The target is a DUF1905 domain-containing protein from Nocardioides.

Target sequence: MESAAAGGEPDGGGTWEFEAEPWPYETGSWVFVTLPEDVDEEVRLLSGPRRGFGSVRVEVSCGSSTWSTSVFPSADGFVLPLKAAVRRAELLEVGSPARFTLRLL

Starting nanobody binder, numbered sequentially along the chain: QVQLVESGGGLVQAGGSLRLSCAASGRTEDVFIIGWFRQAPGKERESVAAILLVFGTPHYADSVKGRFTISRDNSKNTVYLQMNSLKPEDTAVYYCAADVGGRYPDEDDYDYWGQGTQVTVSS

Predicted complex (target, then binder):
């Protein structure tokens, strides 16, 4: 009767799972996901000192890909850039939600 | 692939100004950050300034803030470093570098580097 905590409690170690929909920045080759509000708030609270451009270093997993990158502040919260190589490998497409695991570094 | 070519270096008197250019060519649509670095004789290479190309957001080392300005010209794929109030301590070879990974703007995260341009500030 125990075990599965509803609501996906954070482990307190700065790791989150979430779904997000990739969106394009203008007509360039860069595509982003915006962190959901709850993840964004926790990243702001738990991250250490900000790096260049106000960024926070993270490790991200999606499907079979795991890579290091940063999330960057924007008007709508932190955004996670999705480079072309990852989008090709994981078949990530604008407008199609995907599942990510994000870990603070 | 991305190729970077710096220009605009030279000899200038202390208190003077120079404008460096970094011209990017190749698959420039994948470039996320352009950064300027410098290396003085006998010293380690250090970050000077960087610009997040997609948003135009600049970042500066404390030693140059208020004196240097980084900017971009998207129509020419060129990034500029305007250097004002130059000091002898600014003497160095200046390099531009490009990050296509969207990682973090440390020296180890940049994928492509220019050959460098010499800036010499005489007292």
């Amino acid at each position: 009767m125990e075990s599965a905590a509803a609501g996906g409690e954070p482990d307190g170690g700065g790791t989150w799972e979430f779904e997000a929909e990739p969106w394009p920045y203008e007509t360039g080759s860069w595509v982003f996901v915006t962190l959901p509000e709850d993840v964004d708030e926790e990243v702001r609270l738990l991250s250490g000192p900000r790096r260049g451009f106000g960024s926070v270093r993270v490790e991200v997993s999606c499907g079979s890909s795991t890579w290091s990158t940063s999330v960057f502040p924007s008007a709508d919260g932190f955004v996670l850039p999705l480079k072309a190589a990852v989008r090709r490998a994981e078949l990530l497409e604008v407008g199609s939600p995907a599942r990510f695991t994000l870990r603070l570094l | 692939q991305v190729q970077l070519v710096e220009s605009g270096g030279g000899l200038v008197q202390a208190g003077g100004s120079l404008r460096l250019s970094c011209a990017a060519s190749g698959r420039t649509e994948d470039v996320f950050i352009i950064g300027w670095f410098r290396q003085a004789p006998g010293k380690e290479r250090e970050s000077v300034a960087a610009i997040l190309l997609v948003f135009g957001t600049p970042h500066y080392a404390d030693s140059v803030k208020g004196r240097f300005t980084i900017s971009r010209d998207n129509s020419k794929n060129t990034v500029y470093l305007q250097m004002n109030s130059l000091k002898p301590e600014d003497t160095a070879v200046y390099y531009c570098a490009a990050d296509v990974g969207g990682r973090y703007p440390d020296e180890d995260d940049y994928d492509y580097w220019g050959q460098g341009t010499q800036v010499t500030v005489s007292s």

All structures here are computed, and whether a replacement strengthens, weakens or preserves binding is predicted rather than measured.

## Design 1

The predicted effect of D30I+R103N on binding is neutral, so the starting design remains the incumbent, the best so far. N103 removes a positive charge near the target's K83, but I30 gives up a hydrogen bond to target S29, as does the binder's E29 backbone. Relieved repulsion and lost bonds may cancel.

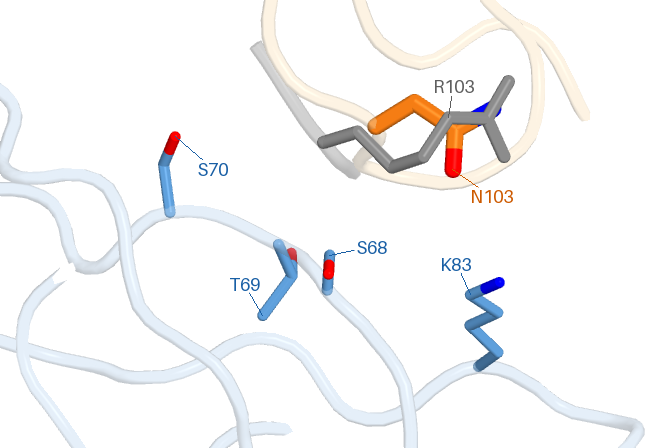
R103N, with the old side chain in gray, the new one in orange and target S68, T69, S70 and K83 in blue. Throughout, dashed lines are the polar contacts of just the one model drawn; the description keeps to bonds found in a majority of the models.

## Design 2

V54P+R103L greatly boosts predicted affinity and becomes the incumbent. P54 keeps valine's backbone hydrogen bond to target Y25 and its contacts with target Y25 and F32, and also reaches target W30. L103 trades the like charge near target K83 for packing against target S68 and T69. A compact ring among aromatics and an uncharged side chain near a lysine could both help.

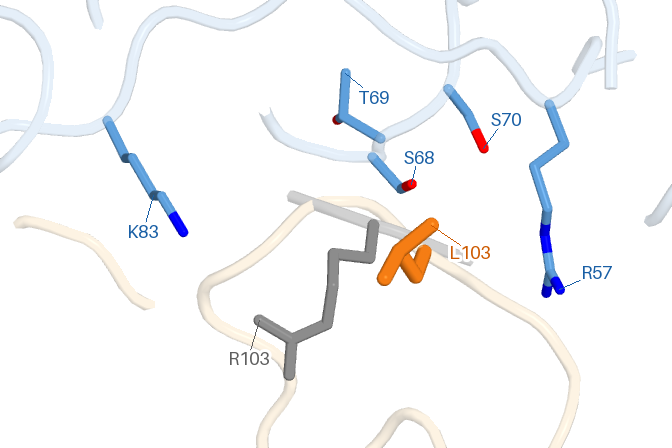
R103L beside target R57, S68, T69, S70 and K83.

## Design 3

Against the incumbent, L52F+T57Y+V100T wins on predicted affinity and is carried forward. F52 retains leucine's contacts with target F53 and F72 and adds target F32. Y57 stays against target F53 while reaching target P73 and hydrogen bonding to its backbone. T100, like valine, only grazes target K83, so the larger rings are the likelier contributors.

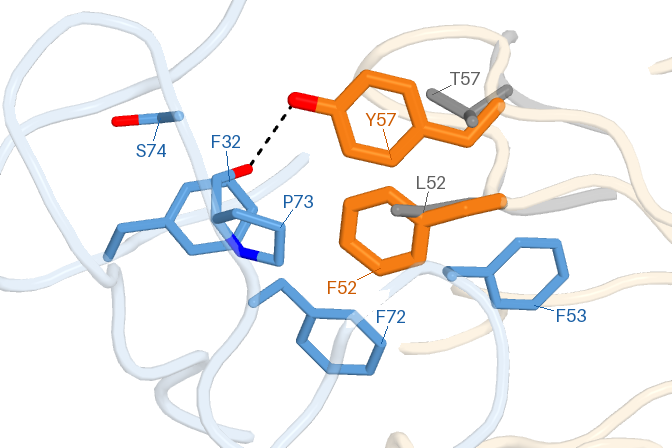
L52F+T57Y among target F32, F53, F72, P73 and S74.

## Design 4

In this model, P54L+G101H appears to leave the binder far worse at binding than the incumbent. L54 loses proline's contact with target W30, and H101 merely brushes target T69 and K83. The binder's Y57 also loses its hydrogen bond to target P73. New backbone bonds from binder G102 to target T69 and S70 apparently cannot compensate.

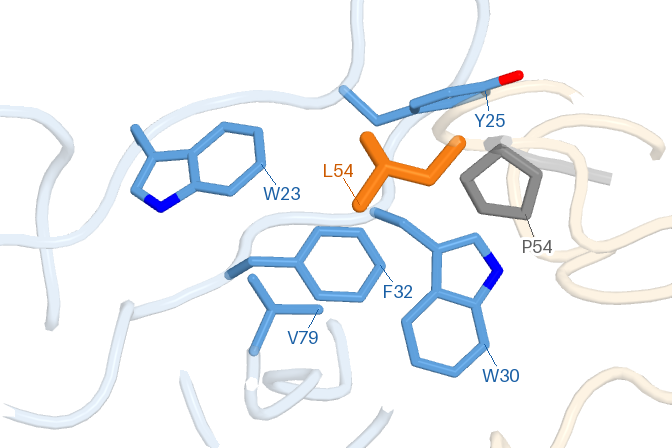
P54L beside target W23, Y25, W30, F32 and V79.

## Design 5

The computed change in binding for E29S+F32M+L103R is a decrease, and the incumbent stays. M32 still meets target W30 and P81 but loses target F32. R103 lies against target S68, yet returns a positive charge to the neighborhood of target R57 and K83. Either could hurt, whereas the binder's position 29 is peripheral before and after.

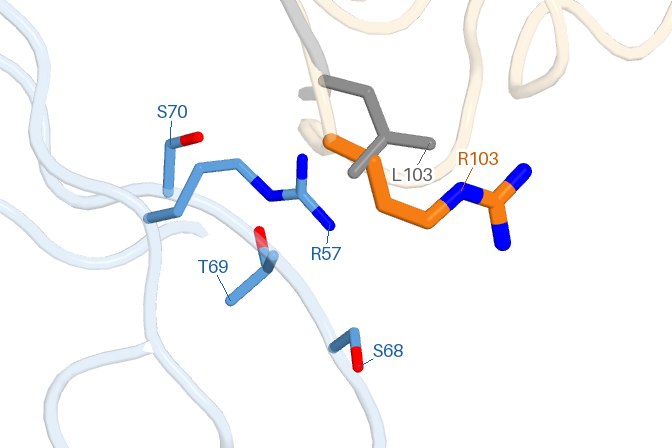
L103R beside target R57, S68, T69 and S70.

## Design 6

In terms of predicted binding, V31I+G101N+G102A improves on the incumbent and succeeds it. Both glycines had only faint contact with the target. Now N101 hydrogen bonds to target K83 and, through its backbone, to target T69, while A102 pairs backbones with target S70 and rests against target F72. I31 preserves the backbone bond to target W30. Replacing flexible glycines may steady the loop along the target's strand.

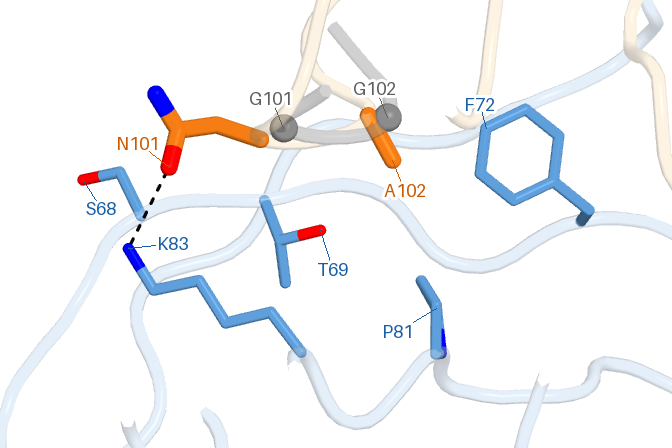
G101N+G102A with target S68, T69, F72, P81 and K83.

## Design 7

The expected effect of A50I+F52M+Y104K is strongly unfavorable for binding, so the incumbent holds. I50 makes fuller contact with target F53, but M52 loses target F32. Where Y104 lay against target G52 and F53, K104 sits beside the positively charged target R57. Lost aromatic packing and charge repulsion are both plausible costs.

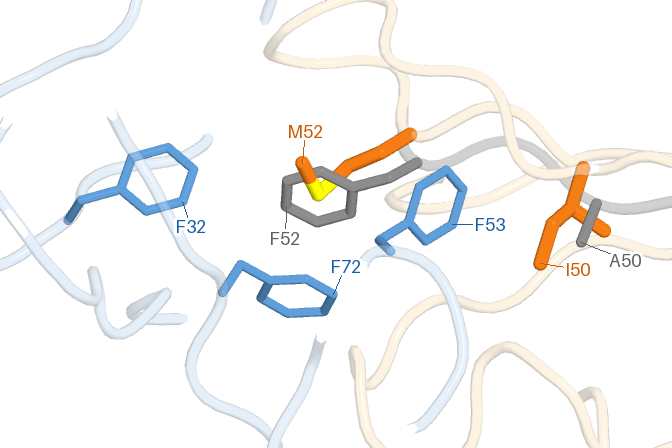
A50I+F52M among target F32, F53 and F72.

## Design 8

D30S+F32L+F52N severely compromises predicted affinity and is dropped. N52 keeps only target F53, releasing target F32 and F72, and a small polar amide seems poorly suited to this hydrophobic cluster. L32 loses the contact that phenylalanine made with target K83, while S30 gives up just a glancing touch on target A84.

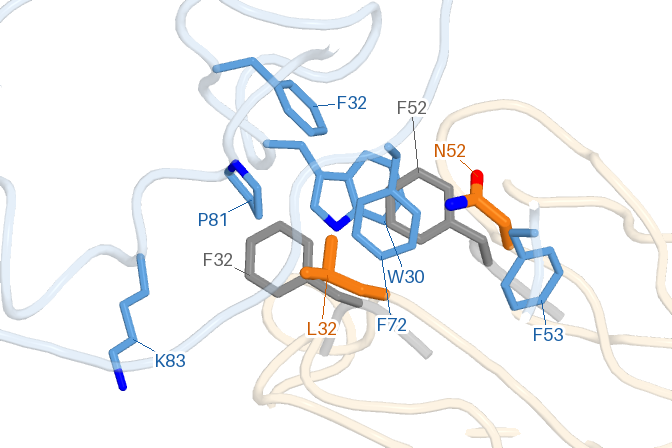
F32L+F52N with target W30, F32, F53, F72, P81 and K83.

## Design 9

Against the incumbent, A50Y+A102L+L103H loses heavily on modelled affinity. L102 still pairs backbones with target S70 but meets target P81 instead of F72. H103 bonds to the backbone of target S68, while losing leucine's contacts with target R57 and T69 and its backbone bond to target S70. Although Y50 leans on target F53, the added bulk may disturb a close fit.

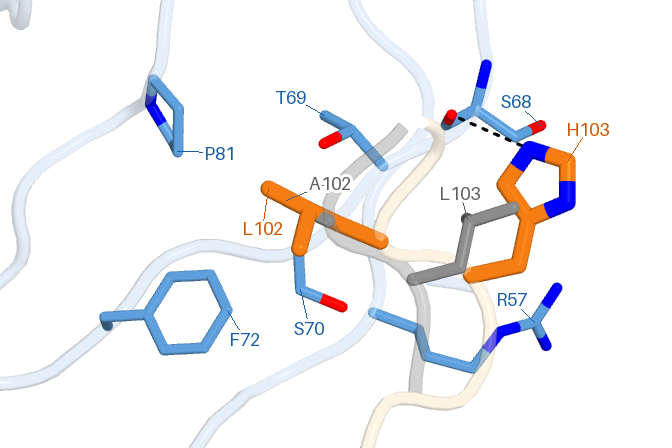
A102L+L103H with target R57, S68, T69, S70, F72 and P81.

## Design 10

In this model, I51M+P54V+H59L appears to bind far less well than the incumbent. The binder shifts on the target: V54 touches target G28 and W30 but lacks proline's hold on target Y25 and F32, and binder I31 loses its backbone bond to target W30. L59 loses target G52, and M51 makes no lasting contact. Any of the replacements could contribute to the shift.

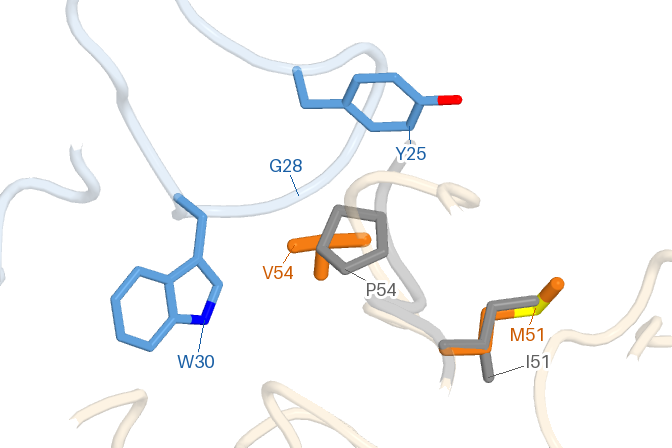
I51M+P54V with target Y25, G28 and W30, the old binder superimposed on the new pose.

## Design 11

The computed change in binding for E29D+F32W+L103V is essentially none, and the incumbent is retained. W32 keeps target W30 and P81, exchanging target K83 for target F32. V103 covers target R57, S68 and T69 as leucine did, though without the backbone bond to target S70, and D29 stays peripheral. Similar chemistry seems to be tolerated here.

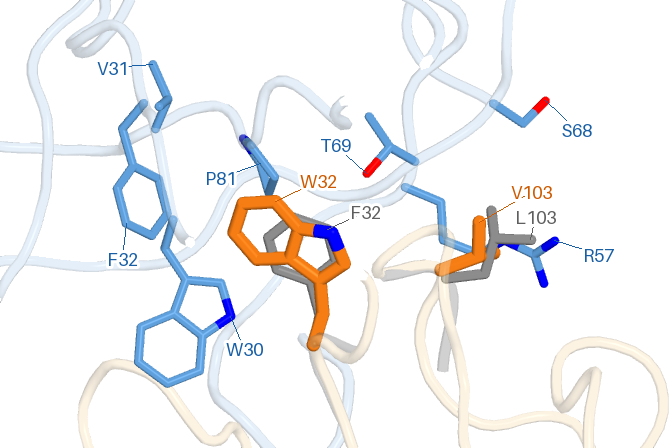
F32W+L103V with target W30, V31, F32, R57, S68, T69 and P81.

## Design 12

In terms of predicted binding, I31L+P54I+D106E is a large step backward from the incumbent. I54 touches the same aromatics as proline but lacks the backbone bond to target Y25, and binder F52 loses target F32. L31 keeps its backbone bond to target W30, while E106 moves a salt bridge from target R57 to R51. Altered loop geometry around position 54 is one possible cause.

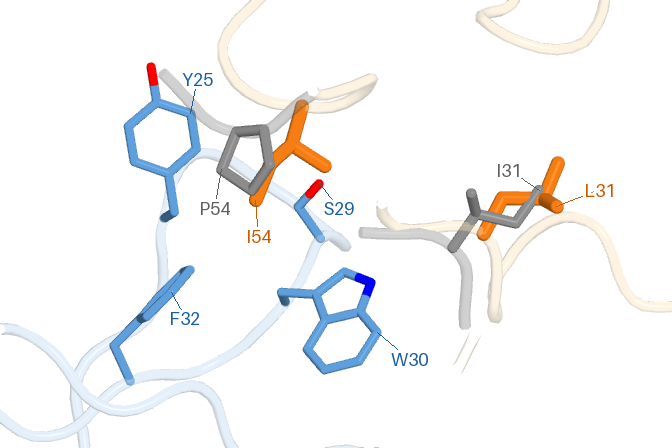
I31L+P54I beside target Y25, S29, W30 and F32.

## Design 13

The predicted effect of D30S+F52N+Y57T is strongly unfavorable, leaving the incumbent in place. N52 again loses target F32 and F72, and T57 loses both the packing and the hydrogen bond at target P73. Because binder D30 had little contact to lose and the remaining interface holds, the missing rings probably account for the decline.

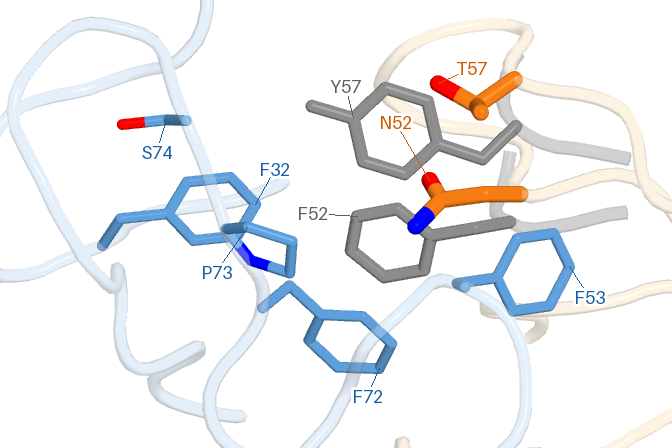
F52N+Y57T among target F32, F53, F72, P73 and S74.

## Design 14

I51R+P54V sharply compromises computed affinity and is not kept. The direct contacts do not explain this: V54 retains all of proline's partners, and R51, like isoleucine, only skims target F53. Nearby, binder F52 loses target F32 and binder Y57 loses packing with target P73, which may reflect a subtly reshaped loop.

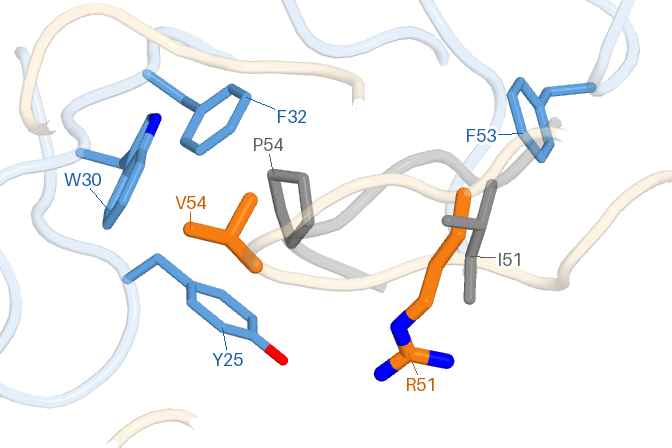
I51R+P54V with target Y25, W30, F32 and F53.

## Design 15

Against the incumbent, E29S+Y104G+P105V wins on predicted affinity and takes its place. V105 assumes the contacts with target G52 and F53 that Y104 made, whereas P105 had no stable partner. Binder L103 gains a backbone bond to target R57, and binder D106 a salt bridge with target R51. Glycine and the removal of proline may let the loop settle differently; the binder's S29 remains marginal.

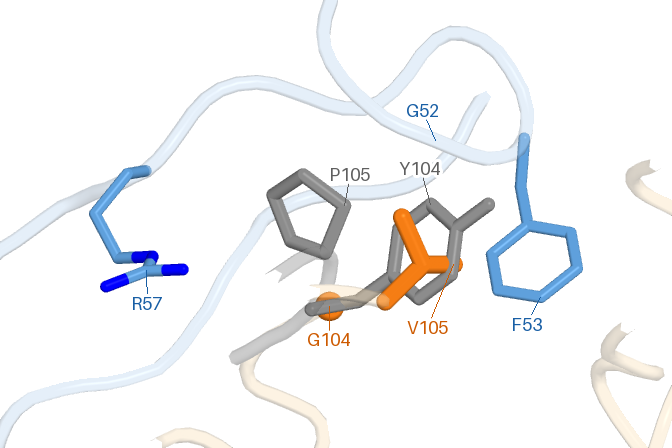
Y104G+P105V beside target G52, F53 and R57.

## Design 16

In this model, L53W+F55W+Y57S appears to leave the binder far weaker than the incumbent. W53 loses leucine's contact with target W30, and W55 keeps target Y25 and F32 but loses V79. S57 gives up target P73 and scarcely reaches target F53. The tryptophans may be too bulky to seat well, and serine too short.

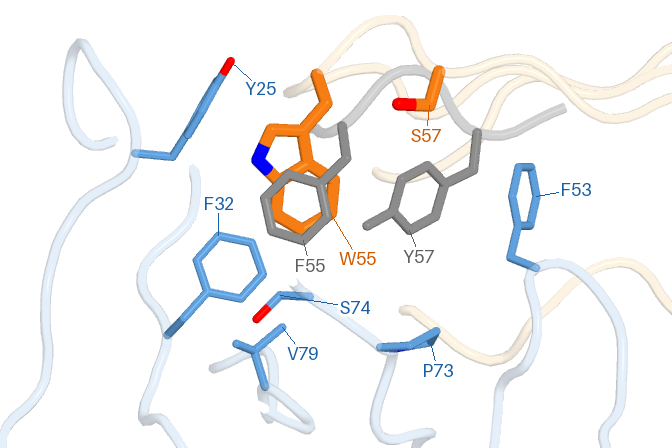
F55W+Y57S with target Y25, F32, F53, P73, S74 and V79.

## Design 17

The computed change in binding for F32M+F52Y+H59P is a large decrease, so the incumbent stands. M32 loses target K83, and Y52 loses target F32. Although P59 adds target G52, the binder's unchanged Y57 comes away from target F53 and P73. The extra hydroxyl or the proline may displace neighboring side chains, but their effects cannot be separated here.

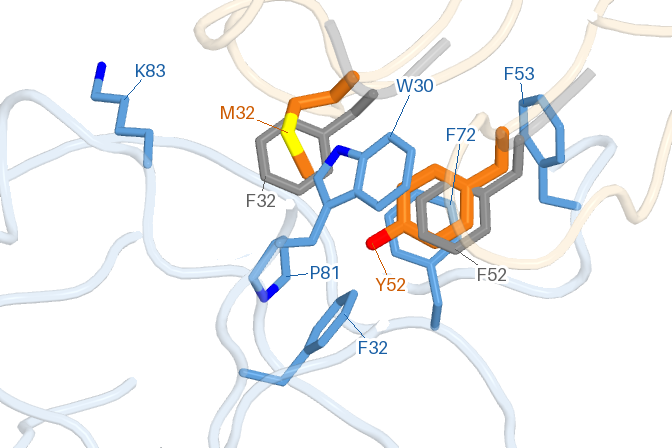
F32M+F52Y with target W30, F32, F53, F72, P81 and K83.

## What the predictions favor

The overall best is design 15, which also carries the replacements of designs 2, 3 and 6. It is predicted to bind far better than the starting nanobody, with a confidently modelled interface.

Its sequence: QVQLVESGGGLVQAGGSLRLSCAASGRTSDIFIIGWFRQAPGKERESVAAIFLPFGYPHYADSVKGRFTISRDNSKNTVYLQMNSLKPEDTAVYYCAADTNALGVDEDDYDYWGQGTQVTVSS

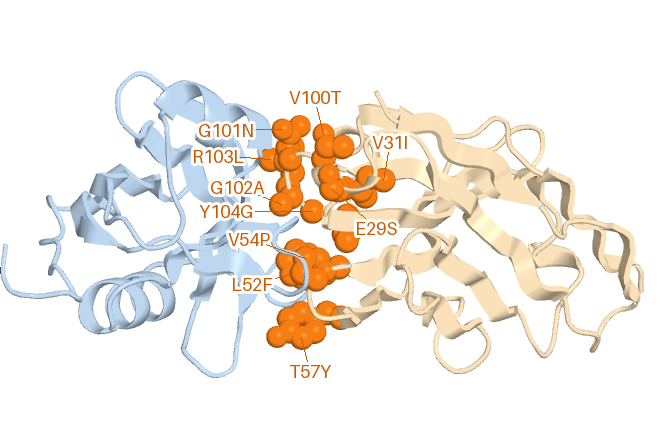
The whole final complex, with the target in pale blue, the binder in pale orange and side chains that differ from the start as orange spheres.

The predictions favor a binder that covers the target's aromatic surface with closely fitting, largely hydrophobic side chains. In the CDR2 loop, that means phenylalanine at 52 against target F32, F53 and F72, and proline at 54 against target Y25, W30 and F32. Binder L53 and F55 flank the proline, and tyrosine at 57 supplies both packing and a hydrogen bond at target P73. In CDR1, an aromatic at 32 suits target W30 and P81, while position 31 bonds to target W30 through its backbone.

In CDR3, the favored arrangement lays the binder's backbone along target T69 and S70, with asparagine at 101 for target K83, a small alanine at 102 and an uncharged aliphatic residue at 103. Glycine at 104 together with valine at 105 suits the patch at target G52 and F53. The binder's acidic D106 and D109 complement target R51 and R57, respectively.

The predictions disfavor designs that put positive charge at binder positions 103 or 104, give up the binder's F52, P54 or Y57, or add bulk at 50, 53, 55 or 102. Because the replacements always come in groups, these preferences are inferences, best supported where a pattern recurs, as at positions 52, 54 and 57.